# Tuning a nanobody against a DUF4279 protein

The nanobody covers two adjoining surfaces of a DUF4279 domain-containing protein from Acidobacteriaceae: a set of strands bearing aromatic and charged side chains, and a long loop rich in proline and glycine. All structures and binding changes described here are computational predictions, not measurements.

Target: MSQVLHPYFCLSGKFDPNEITRLLEIQPSRVKRIGDPGPPDAIGPRLGAEWCWQPEDDDSDHVGDQLAYLAGALSLKRERVADLSKKFFGTFHVYNQVSGINRDWFLSADTLRRIADLHVDIECENIRVTQDEEVRNDVR

Starting nanobody: QVQLVESGGGLVQAGGSLRLSCAASGFSIRRRDMAWYRQAPGKEREWVAAIDPTGEIKKYADSVKGRFTISRDNAKNTVYLQMNSLKPEDTAVYYCYVERGGDYWGQGTQVTVSA

Backbone model:
């Protein structure tokens, strides 16, 4: 299955995901709830919730552009996101597709300031792409 | 690659202590619940302890409460299990666990407690 990797915002901690949706007025793309069962072989309840939002977008594979998009979108709700990210763990998850061709990326000072004001951590996942996979339109 | 590597197991006398470590690589543990499980010979794998991302919420199986302490160091991407007042019943292979789009288990570290 081919799929474009989209960056997302994720809030982790002890909360009711429905309250996050209400406070931010954003429908999440994925939630996980406290008390949900663990995997079948492991019988431990979830201690923390997750509330993740992936904006509908087929935009850039550049890390800097992914971060700028997420920060810009959430800056419209800056105070609430900052309050939640300080109380819980707010994270931008972004993807850096690494191939045999080196790929520089940058992050503008404006984007850095917005991320800091949102109190969101950055989690960058490096995705190794072979030459064959890079030529194809379909990346994971 | 996503990996969990346990260490710190060994042979110890009853009443002794061991500290297990679980080093994660290929991903950050920062926003994730982490857990320890164990499996004694001939028994099903059982949950031992869990810790939330902040380290403020910790839970333990009844059999280890008061003797074991789970902790984490997010900067070192590592989870710990301090095991005190060890009993022969604690003899097992101890596994680190995380849910990250799927289940990830370490290879395990053997703890043997002799009478």
């Amino acid at each position: 299955m081919s799929q474009v990797l989209h960056p997302y915002f994720c809030l982790s901690g002890k909360f009711d995901p429905n309250e996050i949706t209400r406070l931010l007025e954003i429908q999440p793309s994925r939630v996980k709830r406290i008390g949900d069962p663990g995997p079948p072989d492991a019988i431990g309840p979830r201690l923390g919730a997750e509330w993740c939002w992936q904006p509908e977008d087929d935009d850039s594979d550049h890390v800097g552009d992914q971060l700028a998009y997420l920060a810009g979108a959430l800056s419209l709700k800056r105070e609430r996101v900052a309050d939640l990210s300080k109380k819980f763990f707010g994270t931008f998850h972004v993807y850096n597709q690494v191939s045999g061709i080196n790929r520089d990326w940058f992050l503008s000072a404006d984007t850095l300031r917005r991320i800091a004001d949102l109190h969101v951590d950055i989690e960058c996942e490096n995705i190794r792409v072979t030459q064959d996979e890079e030529v194809r339109n379909d990346v994971r | 690659q996503v990996q969990l590597v346990e260490s710190g197991g060994g042979l110890v006398q009853a009443g002794g202590s061991l500290r297990l470590s679980c080093a994660a690589s290929g991903f950050s543990i920062r926003r994730r619940d982490m857990a320890w499980y164990r499996q004694a010979p001939g028994k099903e794998r059982e949950w031992v302890a869990a810790i939330d991302p902040t380290g403020e919420i910790k839970k333990y199986a009844d059999s280890v409460k008061g003797r074991f302490t789970i902790s984490r160091d997010n900067a070192k991407n590592t989870v710990y299990l301090q095991m005190n007042s060890l009993k022969p019943e604690d003899t097992a292979v101890y596994y680190c666990y995380v849910e990250r789009g799927g289940d990830y288990w370490g290879q395990g570290t053997q703890v043997t407690v002799s009478a």

Numbering runs sequentially along each chain, without an antibody scheme. Each step mutates the current lead, initially the starting nanobody.

## Step 1: Arg30His + Asp33Trp + Thr54Gly

This variant underperforms in silico and is dropped. In the lead, Arg30 forms a salt bridge with target Asp121, both Arg30 and Thr54 touch target Phe89, and Asp33 hydrogen-bonds to the target backbone at Leu47 and Gly48. Tryptophan may be too bulky there, but the variant has no reliable pose to check.

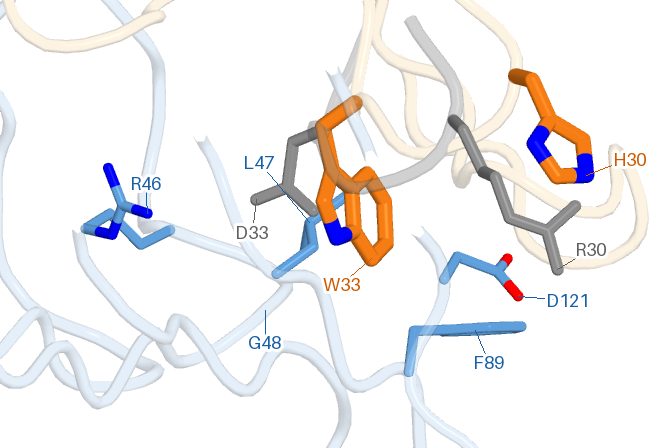
Asp33Trp and Arg30His, with old side chains in gray, new ones in orange and target residues, including Leu47, Phe89 and Asp121, in blue. Throughout, dashed lines are the polar contacts of just the one model drawn; some don't hold up in repeat predictions, and the text doesn't count them.

## Step 2: Arg31Lys + Ile51Leu + Pro53Asn

Predicted binding is weaker, so the lead stays. Arg31 in CDR1 pairs with target Glu50 and Glu123 and hydrogen-bonds to target Tyr8. In CDR2, Pro53 rests on target Phe89, while Ile51 hardly reaches the interface. Lysine keeps the charge but offers fewer hydrogen bonds, a possible cost that the uncertain docking cannot confirm.

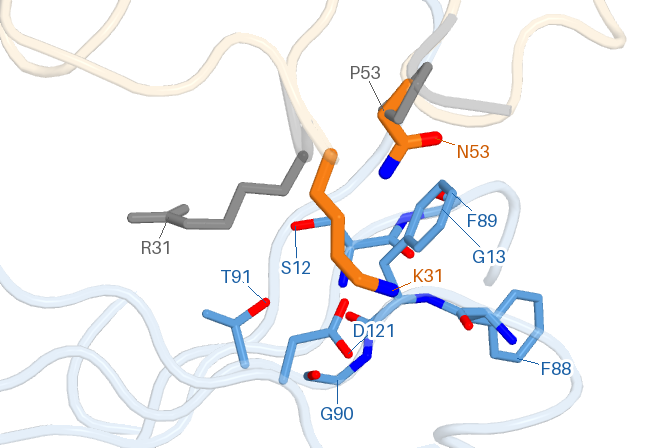
Arg31Lys and Pro53Asn overlaid on the earlier pose, near target Phe89, Thr91 and Asp121.

## Step 3: Ile57Thr + Arg100Leu + Gly102Phe

Predicted binding is far stronger, and this becomes the current lead. Gly102 in CDR3 had no steady contact, whereas phenylalanine packs against target Tyr95 and Ile127 and makes a backbone hydrogen bond to target Glu125. Leu100 trades a salt bridge with that glutamate for packing, and Thr57 stays against target Leu47.

Covering hydrophobic strand surface plausibly explains the gain, although three mutations arrive together and the pose shifts, breaking Arg30's salt bridge.

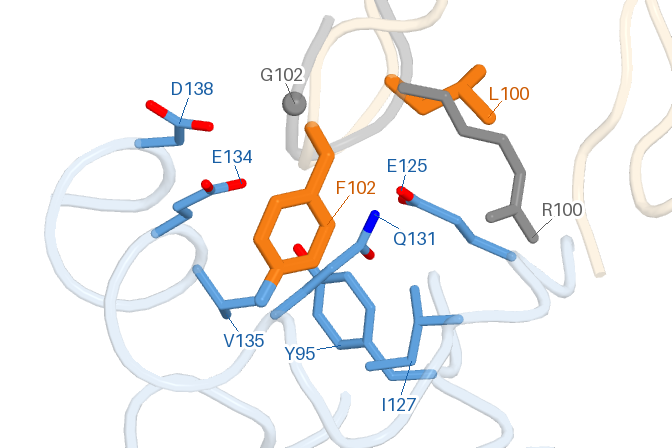
Gly102Phe and Arg100Leu near target Tyr95, Glu125 and Ile127, with the old binder overlaid on the new pose.

## Step 4: Arg31Gln + Leu100Arg

The pair underperforms the current lead in silico and is discarded. Arg31's salt bridge, now with target Asp121, becomes a hydrogen bond from glutamine. Arg100 gains a salt bridge to target Glu123, but binder Arg32 loses one to target Glu50, and backbone bonds to target Asn126 disappear. The new ion pair apparently cannot cover those losses.

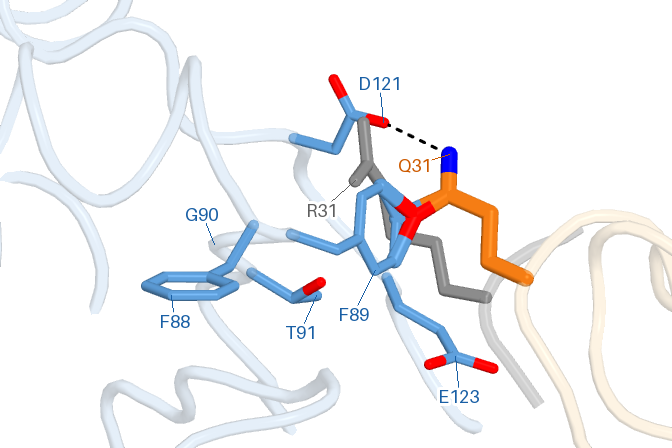
Arg31Gln beside target Phe89, Asp121 and Glu123.

## Step 5: Gly55Ser + Asp103Ser

This variant outperforms the lead in silico, and both mutations carry forward. Position 55 in CDR2 has no lasting target contact either way. In CDR3, Asp103 lay against target Pro39, while serine hydrogen-bonds to target Asn137. Binder Glu99, Gly101 and Phe102 also pick up contacts with the target's C-terminal tail, which may account for the improvement.

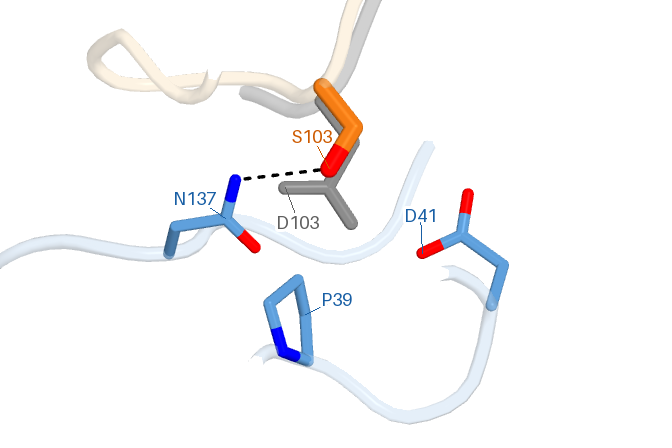
Asp103Ser with target Pro39, Asp41 and Asn137.

## Step 6: Asp33Pro + Asp52Asn

Predicted binding is much weaker, and neither mutation is kept. In the lead, Asp33 hydrogen-bonds to the backbone of target Leu47, and Asp52 forms a salt bridge with target Lys14. Proline has no polar side chain and constrains CDR1, while asparagine removes a CDR2 charge. Either could matter, as no dependable complex emerges.

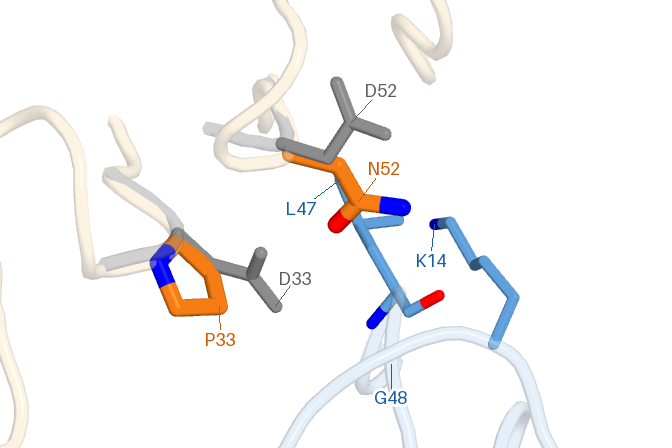
Asp52Asn and Asp33Pro placed on the earlier pose, by target Lys14, Leu47 and Gly48.

## Step 7: Arg32Tyr + Thr57Val + Phe102Tyr

Predicted binding is essentially unchanged, so the lead stands. Tyr32 replaces salt bridges to target Glu50 and Glu123 with a hydrogen bond and packing at the latter. Val57 loses threonine's hydrogen bond to target Lys14. Tyr102 sheds some contacts but still covers target Tyr95 and Ile127, suggesting that either aromatic ring suits this patch.

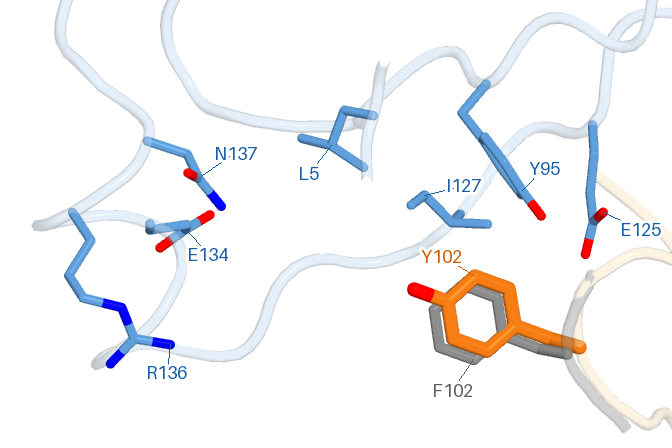
Phe102Tyr among target Leu5, Tyr95, Glu125 and Ile127.

## Step 8: Glu99Asn + Phe102Glu

These mutations underperform by a wide margin in silico and are dropped. Neutral Asn99 loses the salt bridges to target Lys32 and Arg46. Glu102 holds none of phenylalanine's contacts, and the pose shifts. A carboxylate is probably a poor match for hydrophobic surface beside target Glu125, though the two effects cannot be separated.

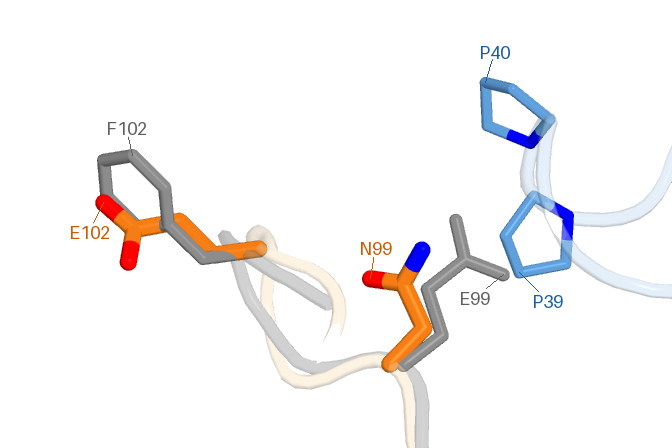
Phe102Glu and Glu99Asn with target Pro39 and Pro40, the old binder superimposed on the new pose.

## Step 9: Asp52Glu + Leu100His

The result is far weaker predicted binding, leaving the lead in place. Glu52 still touches target Leu47 but loses the salt bridge to target Lys14 despite keeping its charge. His100 only grazes target Glu125, where leucine packed. The nanobody shifts and Gly101's backbone bond to that glutamate breaks, so poorer seating of CDR3 may contribute.

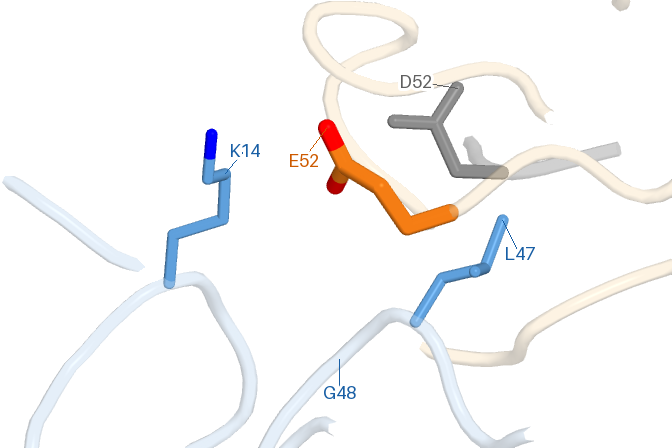
Asp52Glu next to target Lys14, Leu47 and Gly48.

## Step 10: Asp33Glu + Thr57Ile

The variant ties with the current lead in silico and is not adopted. Glu33 preserves the hydrogen bond to target Leu47's backbone and also reaches target Arg46. Ile57 packs against target Lys14 instead of hydrogen-bonding to it, and Asp52 loses its salt bridge to that lysine. Added packing may offset the lost polar contacts.

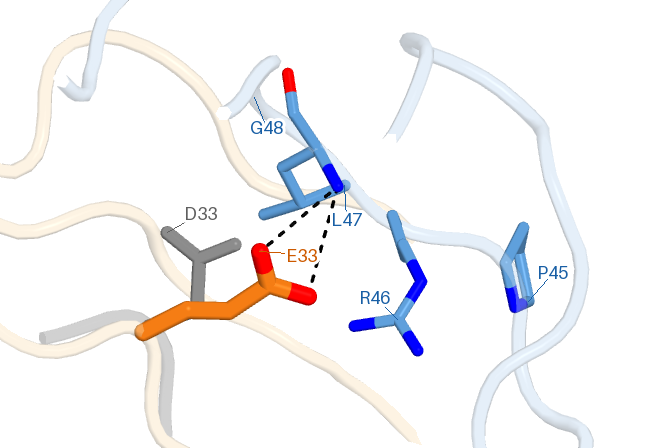
Asp33Glu along the target loop from Pro45 to Gly48.

## Step 11: Ala50Tyr + Ile51Leu

Predicted binding weakens sharply, and the pair is rejected. Ala50 in CDR2 sits directly against target Leu47, which Ile51 only brushes. Tyrosine may not fit where a methyl group did, but the variant cannot be placed with confidence, and Ile51Leu could share the blame.

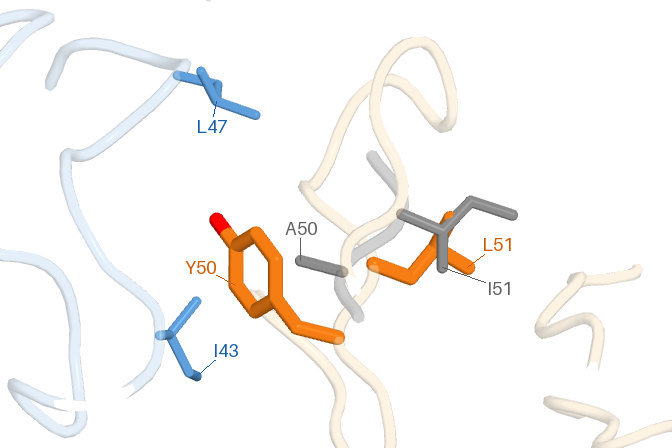
Ala50Tyr and Ile51Leu near target Ile43 and Leu47.

## Step 12: Arg30Ser + Arg32Lys

Predicted binding is stronger, making this the current lead. Position 30 has no stable target contact before or after. Lys32 keeps arginine's salt bridge to target Glu123 but not the one to target Glu50. The pose shifts, and CDR3 gives up some contacts with the target's tail. The contacts do not explain this gain.

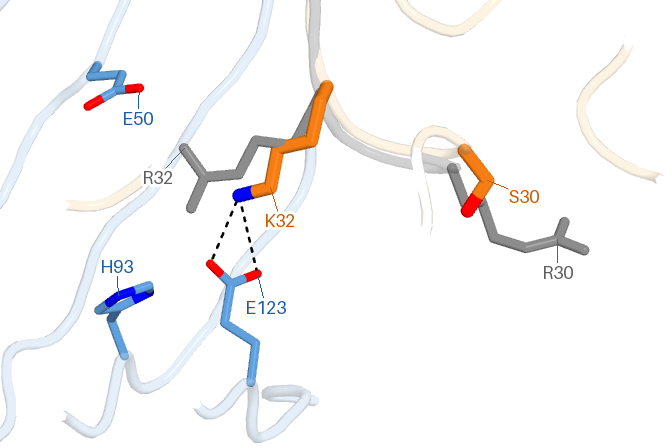
Arg32Lys and Arg30Ser with target Glu50, His93 and Glu123.

## Step 13: Tyr97Glu + Glu99Tyr

This combination heavily underperforms in silico and is set aside. In the lead, Tyr97 rests on target Ala42, and Glu99 pairs with target Lys32 and Arg46. Exchanging ring and acid probably mismatches both sites, though there is no trustworthy pose to show it.

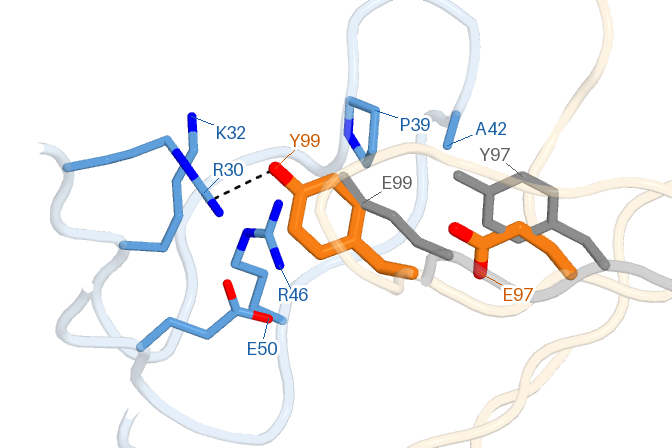
Glu99Tyr and Tyr97Glu near target Lys32, Ala42 and Arg46.

## Step 14: Leu100Val + Gly101Ser

Predicted binding stays about level, and the lead is retained. Valine packs against target Glu125 as leucine did. Ser101 keeps the backbone bond to that residue and adds side-chain hydrogen bonds to target Tyr95 and Glu125. These may merely repay the cost of stripping water from the hydroxyl.

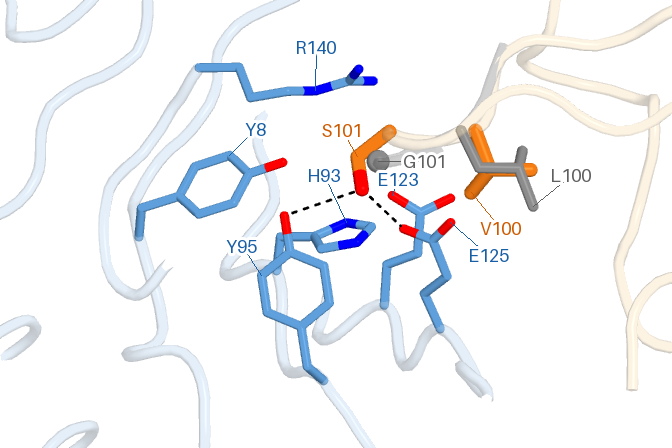
Gly101Ser and Leu100Val beside target His93, Tyr95 and Glu125.

## Step 15: Asp33Ser + Tyr97Arg + Glu99Arg

Predicted binding is far weaker, so nothing carries forward. Asp33 by now only skims the target loop, while Tyr97 still contacts target Ala42. Glu99Arg reverses the charge facing target Lys32 and Arg46, and Arg97 adds another positive charge nearby. Repulsion is a reasonable inference, but the binding mode is unresolved.

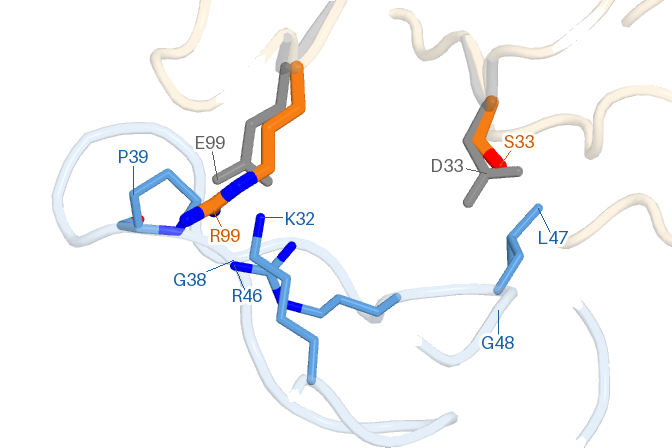
Glu99Arg and Asp33Ser mapped onto the earlier pose, near target Lys32, Arg46 and Leu47.

## The best design

The lead from step 12 is the overall best, with far stronger predicted binding than the start and a confidently modelled interface. It carries Arg30Ser + Arg32Lys + Gly55Ser + Ile57Thr + Arg100Leu + Gly102Phe + Asp103Ser.

Final nanobody: QVQLVESGGGLVQAGGSLRLSCAASGFSISRKDMAWYRQAPGKEREWVAAIDPTSETKKYADSVKGRFTISRDNAKNTVYLQMNSLKPEDTAVYYCYVELGFSYWGQGTQVTVSA

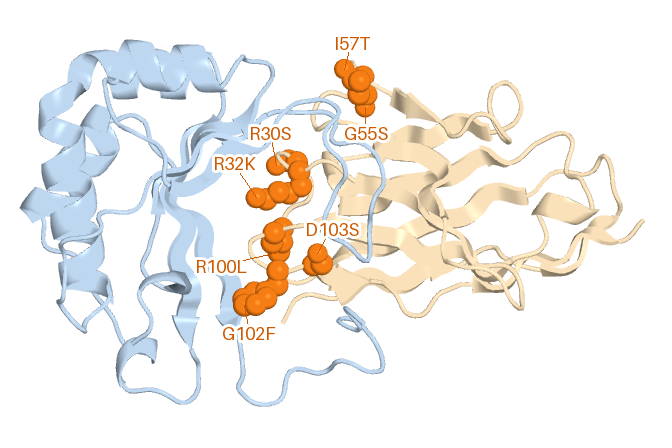
The final complex, with the target pale blue, the binder pale orange and mutated side chains as orange spheres.

## What this target wants from a binder

On the strands, the predictions favor an aromatic ring at binder position 102 over target Tyr95 and Ile127. Beside it, they favor leucine or valine at 100 and a small residue at 101, with the CDR3 backbone hydrogen-bonded to target Glu125.

Around that patch, they favor matched charges: binder Glu99 with target Lys32 and Arg46, binder Arg31 with target Asp121, binder Lys32 with target Glu123, and binder Asp52 near target Lys14. On the long loop, binder Ala50, Asp52, Thr57 and Lys59 surround target Leu47, while binder Tyr37, Tyr97 and Trp105 cover target Ala42. Position 57 also appears to accept valine or isoleucine, and position 33 either acid.

The changes to avoid are removing the acid at 99, adding one at 102, putting bulk at 50, and replacing Arg31, Asp52 or Tyr97. Each was tested only alongside other mutations, so these cautions are inferences from the predictions.